# Editing an antibody against a Salmonella transmembrane regulator

The surface this antibody Fv covers is a patch of helices, loops and strand, with hydrophobic side chains lying beside positively charged ones. It belongs to a transmembrane regulator from Salmonella enterica, possibly a single domain of it. All structures and binding changes here are computed predictions, not observations.

Target: MTLSCAGESITISESERSLLIAFHEGLFKKDDLINYVWGRKGVVVSDASYYKLINQLRGSFDKIGLKGRLL

Starting antibody: VH: EVQLVESGGGVVQPGRSLRLSCAASGFTIEDYFMHWVRQAPGKGPEWVAVIEPFLGLTHSADSVKGRFTISRDNSFNTLYLQMNSLGPEDTAVYYCARGILIDSPDYITIVFDFWGQGTLVTVSS VL: QSVLTQPPSVSGAPGQRVTISCTGSSSNIGGGDAVHWYQQLPGRAPKLLIFDNNKRPSGVPDRFSGSKSGTSASLAITGLQTEDEAYYYCQSLDDSLRNFVFGGGTKVTVL

A model of the two together, with the target as the first chain:
Amino acid sequence: MTLSCAGESITISESERSLLIAFHEGLFKKDDLINYVWGRKGVVVSDASYYKLINQLRGSFDKIGLKGRLL
Amino acid sequence: EVQLVESGGGVVQPGRSLRLSCAASGFTIEDYFMHWVRQAPGKGPEWVAVIEPFLGLTHSADSVKGRFTISRDNSFNTLYLQMNSLGPEDTAVYYCARGILIDSPDYITIVFDFWGQGTLVTVSS
Amino acid sequence: QSVLTQPPSVSGAPGQRVTISCTGSSSNIGGGDAVHWYQQLPGRAPKLLIFDNNKRPSGVPDRFSGSKSGTSASLAITGLQTEDEAYYYCQSLDDSLRNFVFGGGTKVTVL
């Protein structure tokens, strides 16, 4: 998946893409997001995986100049 | 410097259609969760629809699902609401609003940090 | 019917403290969803006043404060001033509806 803004583009992970889709489904709680991204695929992860994913998504937006969208 | 200016409201008969526009300036609408929120006379606000940043995924309230469509034109930095099959229950001031994500340890939340002035839609026979 | 319940009105003299309740359920506030507050002056658009339960945006005086407990939230205004006369709305997310939900609003009257 590629994000683009003002001529910048980056590739986002499947987990980052799943997170964006989860927001569309109305999921915003940590445990619901963990289940959507990992649990429904049979993968068990810790809260640390969730915080890392949020930081990855924030970092992906920052790389294309979209800072502040997740704060 | 941030501005949201709605237009397209008016008086229409039941069953008719109307398209609202929201011109944004001071920020890029593609980068934000953009919403329509309506407020019937004497009542609290009611969320209508959202379009997500980038992918442009949309979601609407059950009360308008199938009748209203939110969209955007990133080239003109403009948000739209196409309203079909209007009824008296749709009479309200319609606001466009900018949504921002706030992350907290146990959740993400969305807050409407900026609202336009609104445009009045009146559905009457 | 608004999903979140607020008193229709509250009043106070200048300098007094007033509070506005916002009561939800286990599917929204009680389920851990954050509460936001908006001020709407007559004839104006709503303006963000408090977000994420108790945080103030830049430019909002510290006499406005928010709190959340159980299924309810509260907005407090201390040192009430005449310019505080407005409608105040709470807002949250409802897990069951998967929608943003608002209170019906509270008119604050300054005596």

Numbering runs sequentially along each chain, and antibody residues are marked heavy or light. Each mutant is made from, and compared with, the parent: the best design so far.

## Light G31D

Q: What's light G31D likely to do to binding?

A: Likely nothing. In CDR-L1, the aspartate keeps the glycine's backbone hydrogen bond to target K29 and adds a salt bridge. Light D33 and D95 already pair with that lysine, so more negative charge may be redundant. The parent stays.

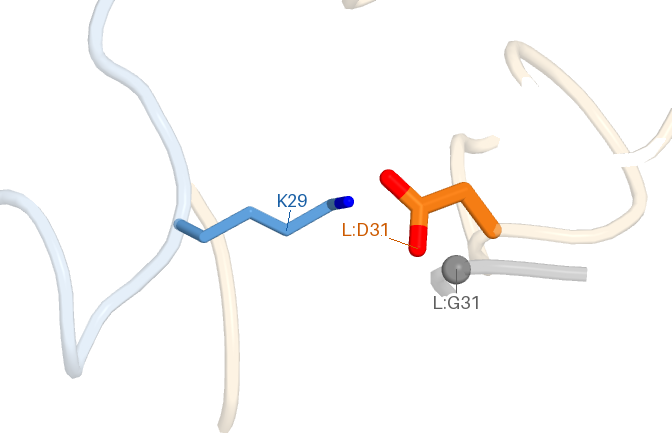
Light G31D beside target K29, with the old side chain gray, the new one orange and target residues blue. These views use one predicted model apiece and draw its polar contacts as dashes; the text goes by what most predictions agree on, which may be fewer bonds.

## Heavy I100K

Q: Does heavy I100K confer improved recognition of the target?

A: Yes, predicted recognition improves. The CDR-H3 isoleucine only grazes target L71, the lysine finds no lasting partner, and light R98 loses its hydrogen bond to the target E25 backbone. These contacts don't explain the gain. This mutant becomes the parent.

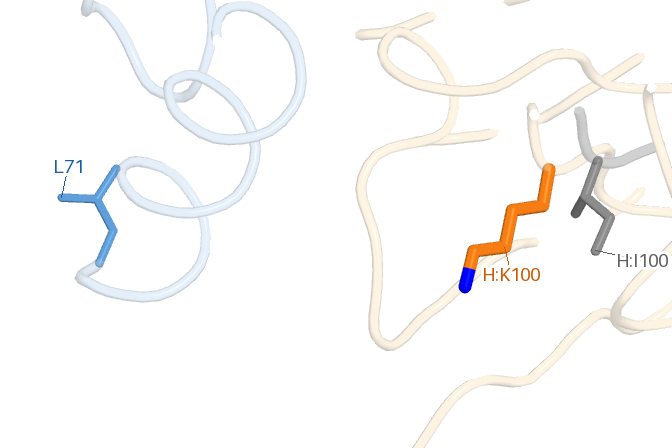
Heavy I100K with target L71.

## Heavy P105V

Q: Does heavy P105V improve binding to the target?

A: No, it's predicted to be roughly neutral. Proline and valine make the same hydrogen bond from the CDR-H3 backbone to target Y51, which suggests the ring is dispensable. The parent keeps its proline.

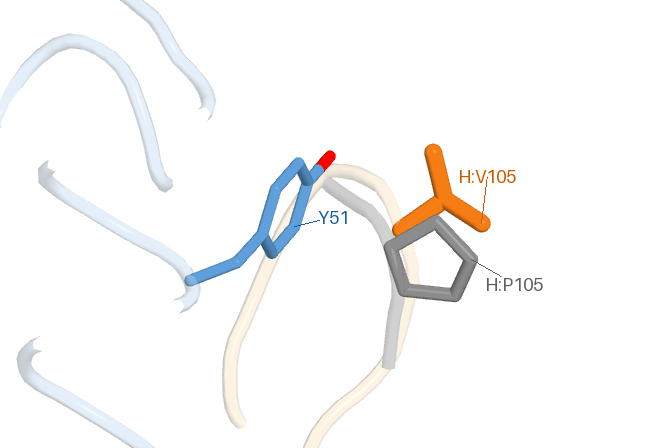
Heavy P105V with target Y51.

## Heavy D31L and light G31I

Q: What are heavy D31L and light G31I likely to do to binding?

A: Likely diminish it sharply. In the parent, heavy D31 in CDR-H1 rests against target I64, and the light G31 backbone bonds to target K29. With both hydrophobic replacements, no reliable bound structure emerges, and neither edit can be singled out. Both are dropped.

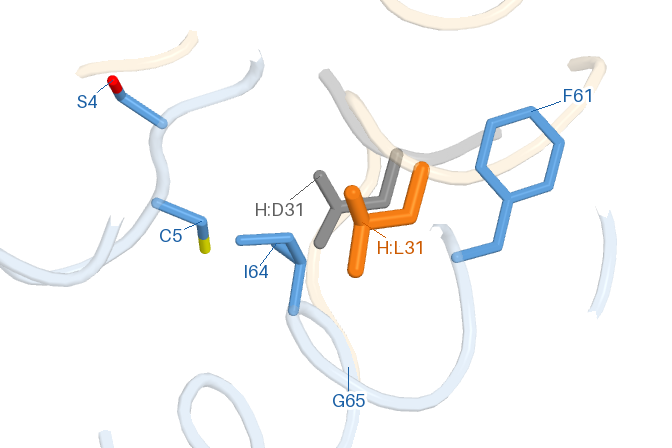
Heavy D31L with target S4, C5, F61, I64 and G65.

## Heavy L101F and light D95S

Q: Do heavy L101F and light D95S confer improved recognition of the target?

A: No, predicted recognition worsens greatly. Heavy L101 ordinarily lies against target F23, while light D95 in CDR-L3 forms a salt bridge with target K29. The mutant cannot be placed with confidence. Crowding by the ring, loss of the charge, or both could be responsible. The parent stays.

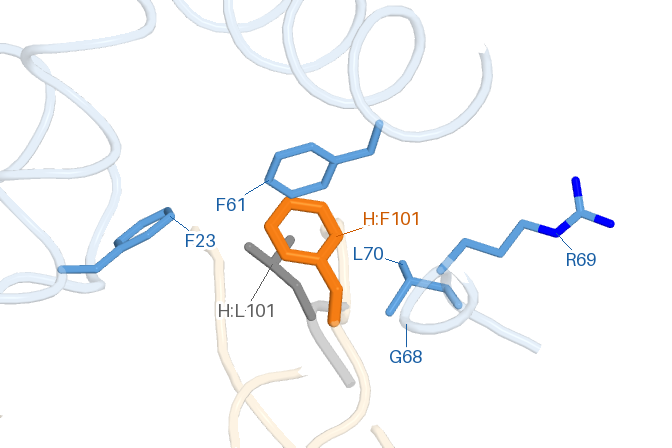
Heavy L101F with target F23, F61, G68, R69 and L70.

## Heavy D103E and Y107E

Q: Do heavy D103E and Y107E improve binding to the target?

A: No, they make predicted binding much worse. In the parent's CDR-H3, D103 touches target I54 and pairs with target R58, while Y107 leans on target K29. Glutamates might seem suited to these basic neighbors, but one lengthens an already paired side chain and the other removes a ring. The resulting pose is too uncertain to apportion blame, and both are discarded.

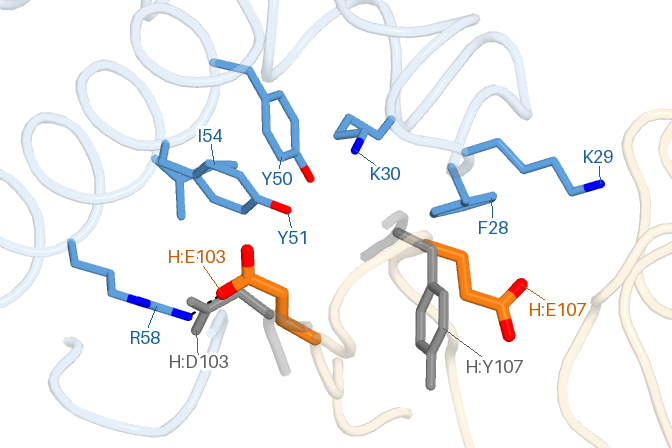
Heavy D103E and Y107E with target F28, K29, K30, Y50, Y51, I54 and R58.

## Light D33N and R98K

Q: What are light D33N and R98K likely to do to binding?

A: Likely enhance it. Light 33 trades its salt bridge with target K29 for a glancing contact, light 98 only brushes target E25 as either residue, and heavy Y107 slips off target K29. The contacts don't account for the gain, and neither edit can claim it alone. Both enter the parent.

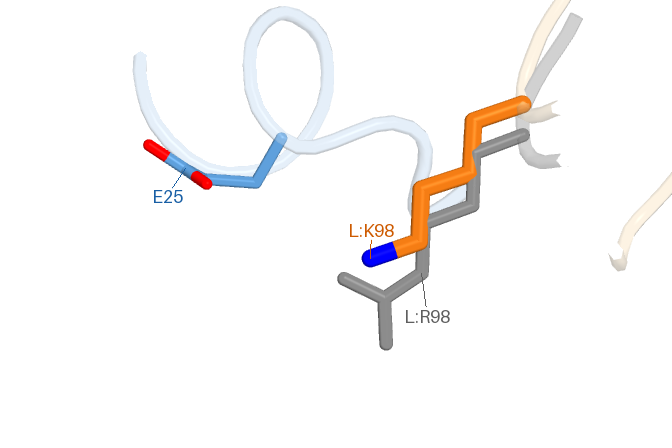
Light R98K with target E25.

## Light D95Y

Q: Does light D95Y confer improved recognition of the target?

A: No, predicted recognition is far worse. Tyrosine lies against target K29 but cannot replace the salt bridge, and heavy E52 loses touch with target F23. With light 33 now neutral, this aspartate may be the lysine's key charge partner. The parent keeps it.

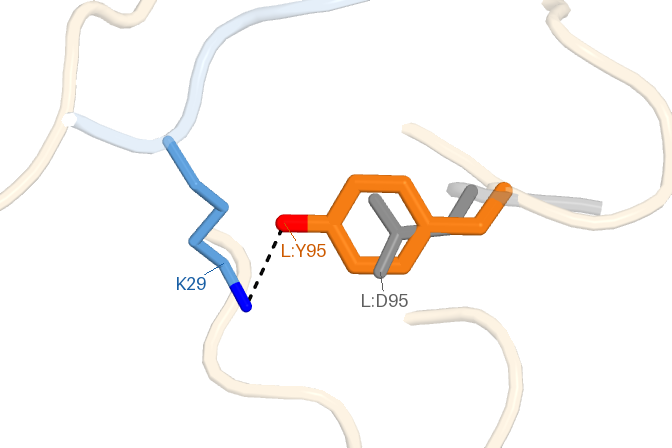
Light D95Y with target K29.

## Heavy I110P

Q: Does heavy I110P improve binding to the target?

A: No, it makes predicted binding worse. Proline still meets target F28, heavy K100 gains a hydrogen bond to the target G68 backbone, and heavy Y107 returns to target K29. However, heavy E52 loses target F23 and H24, including its hydrogen bond. Proline may reshape CDR-H3 and shift the fit. The parent stays.

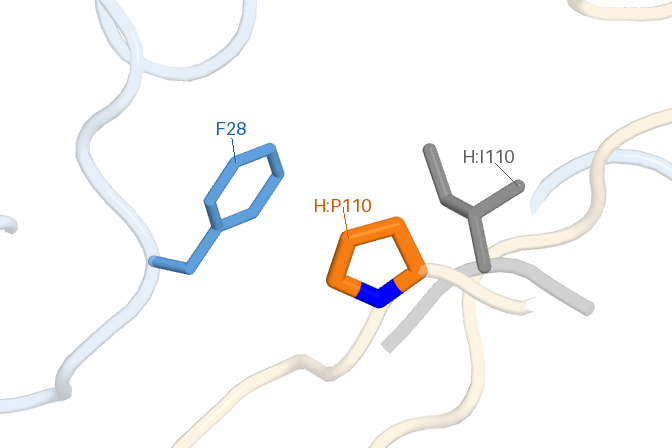
Heavy I110P with target F28.

## Heavy I108F

Q: What's heavy I108F likely to do to binding?

A: Likely little or nothing. Phenylalanine keeps the isoleucine's packing with target F23, F28 and I54 and its backbone bond to F28, and also reaches target L33. Heavy D31 picks up target C5, and heavy Y32 and K100 pick up target G68, but heavy E52 loses target F23 and H24. Gains and losses may cancel. Isoleucine is retained.

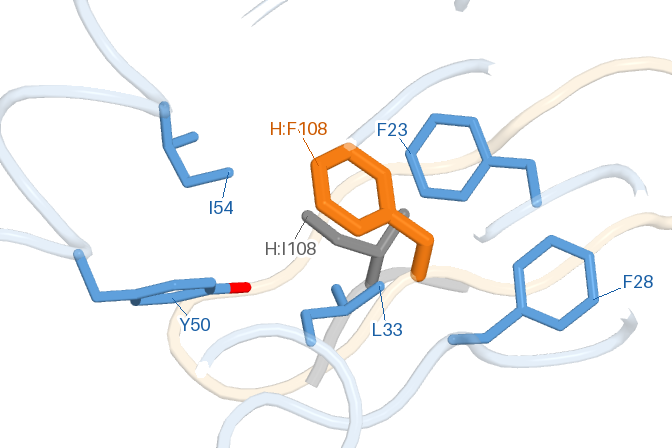
Heavy I108F with target F23, F28, L33, Y50 and I54.

## Heavy L57P and Y107L

Q: Do heavy L57P and Y107L confer improved recognition of the target?

A: No, predicted recognition falls steeply. In the parent, heavy L57 in CDR-H2 nestles against target I21 and H24, while heavy Y107 only skims target F28, K29, K30 and Y50. The mutant has no dependable pose. Proline could distort CDR-H2, but its effect isn't separable from the leucine's. Neither is kept.

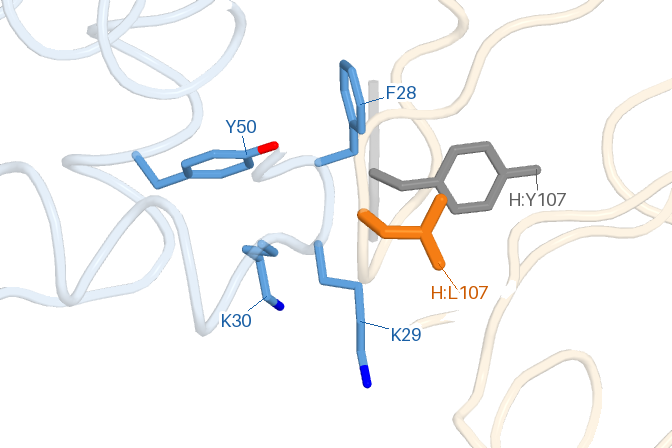
Heavy Y107L with target F28, K29, K30 and Y50.

## Light L93Y

Q: Does light L93Y improve binding to the target?

A: Yes, according to the prediction. In CDR-L3, tyrosine preserves the leucine's contact with target F28 and extends to target G26, while heavy Y107 settles back onto target K29. The broad ring probably covers this loop more fully. This mutant is the new parent.

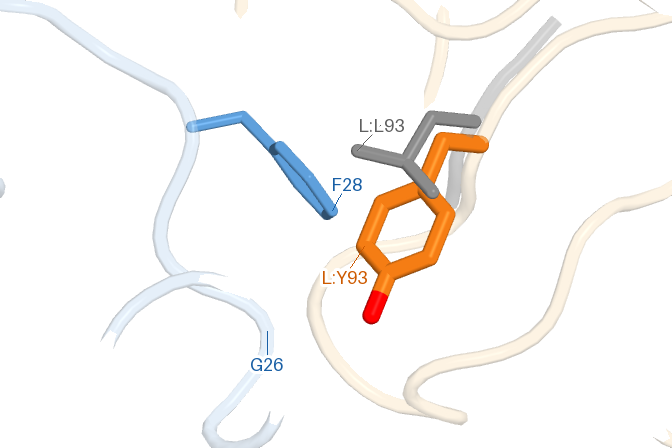
Light L93Y with target G26 and F28.

## Light D95Y alongside light Y93

Q: What's light D95Y likely to do to binding in this parent?

A: Likely diminish it. Packing again replaces the salt bridge to target K29, and heavy Y107 loses that lysine. A loss in both backgrounds supports a need for negative charge here. The aspartate stays.

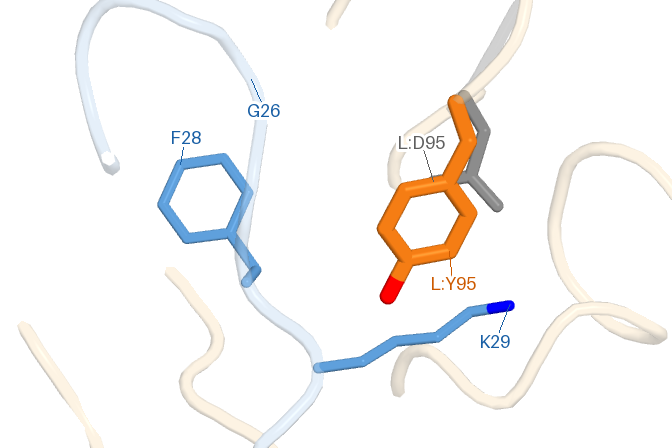
Light D95Y with target G26, F28 and K29.

## Heavy Y107S and light D95Y

Q: Do heavy Y107S and light D95Y confer improved recognition of the target?

A: No, predicted recognition worsens greatly. Serine scarcely reaches target K29, and light Y95 only packs against it. Also gone are heavy D106's salt bridge to target K30, light G31's bond to target K29 and heavy E52's contact with target F23. Light D95Y alone costs this parent less, suggesting that removing the heavy Y107 ring adds to the damage. Both edits are dropped.

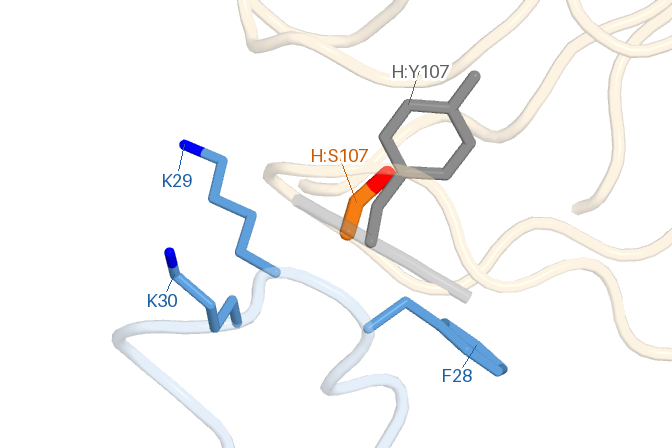
Heavy Y107S with target F28, K29 and K30.

## Heavy D103Y and light Y93T

Q: Do heavy D103Y and light Y93T improve binding to the target?

A: No, together they're predicted to be roughly neutral. Heavy Y103 keeps target I54 and packs along target R58 in place of the salt bridge. Light T93 gives up target G26 and F28, and heavy I108 also loses its packing on F28. One edit may offset the other, but neither is tested alone. The parent stays.

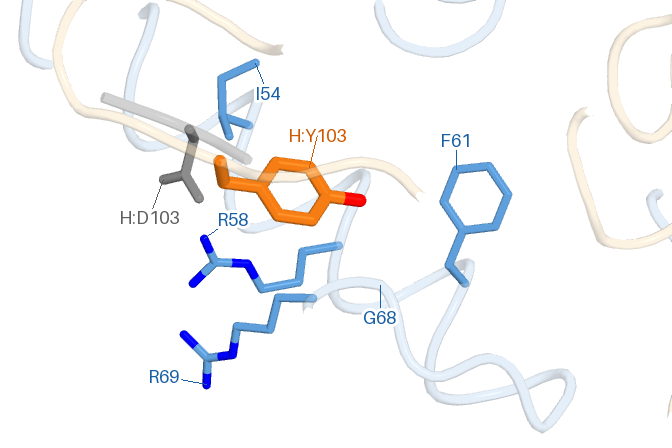
Heavy D103Y with target I54, R58, F61, G68 and R69.

## Heavy D31G

Q: What's heavy D31G likely to do to binding?

A: Likely enhance it. The aspartate now merely grazes target F61, I64 and G65, and glycine grazes F61 and I64. Removing an unpaired charge beside hydrophobic residues may help, though the contacts hardly change. This mutant becomes the parent.

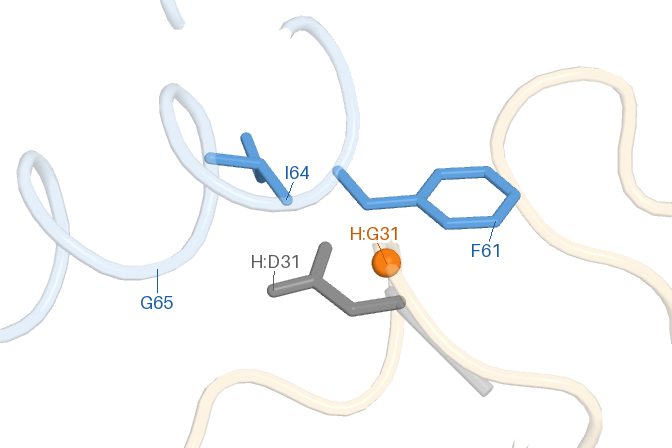
Heavy D31G with target F61, I64 and G65.

## What the target wants

The best design carries heavy D31G and I100K with light D33N, L93Y and R98K. It has a confidently modelled interface and is predicted to bind far better than the start.

Final antibody: VH: EVQLVESGGGVVQPGRSLRLSCAASGFTIEGYFMHWVRQAPGKGPEWVAVIEPFLGLTHSADSVKGRFTISRDNSFNTLYLQMNSLGPEDTAVYYCARGKLIDSPDYITIVFDFWGQGTLVTVSS VL: QSVLTQPPSVSGAPGQRVTISCTGSSSNIGGGNAVHWYQQLPGRAPKLLIFDNNKRPSGVPDRFSGSKSGTSASLAITGLQTEDEAYYYCQSYDDSLKNFVFGGGTKVTVL

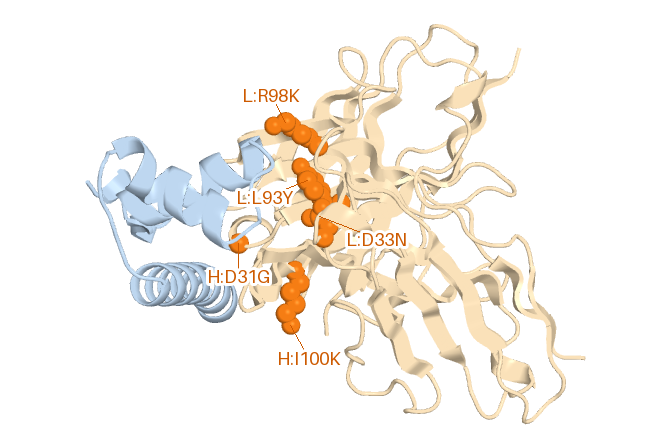
The final complex, with the target pale blue, the binder pale orange and side chains that differ from the start as orange spheres.

The predictions favor hydrophobic cover for target F23 and F28: heavy F33 and L101 on F23, isoleucine or phenylalanine at heavy 108 across both, and tyrosine at light 93 on F28. In CDR-H2, heavy P53, F54, L55 and L57 cover target I12, L20, I21, F61 and I64, while heavy E52 and T58 hydrogen-bond to target H24. These CDR-H2 roles rest on modelled contacts, since none is edited alone.

Among charged contacts, the clearest predicted preference is aspartate at light 95 for target K29, with heavy Y107 alongside. Heavy D106 pairs with target K30 and heavy D103 with target R58, although the latter bridge can be lost in a neutral double mutant. Glycine at heavy 31 and lysine at heavy 100 are favored despite making little contact.

The predictions argue against tyrosine at light 95 and proline at heavy 110, and more tentatively against replacing heavy Y107 or placing proline at heavy 57. Additional contacts are not enough by themselves: neither another acid beside target K29 nor a larger side chain at heavy 108 brings a predicted gain.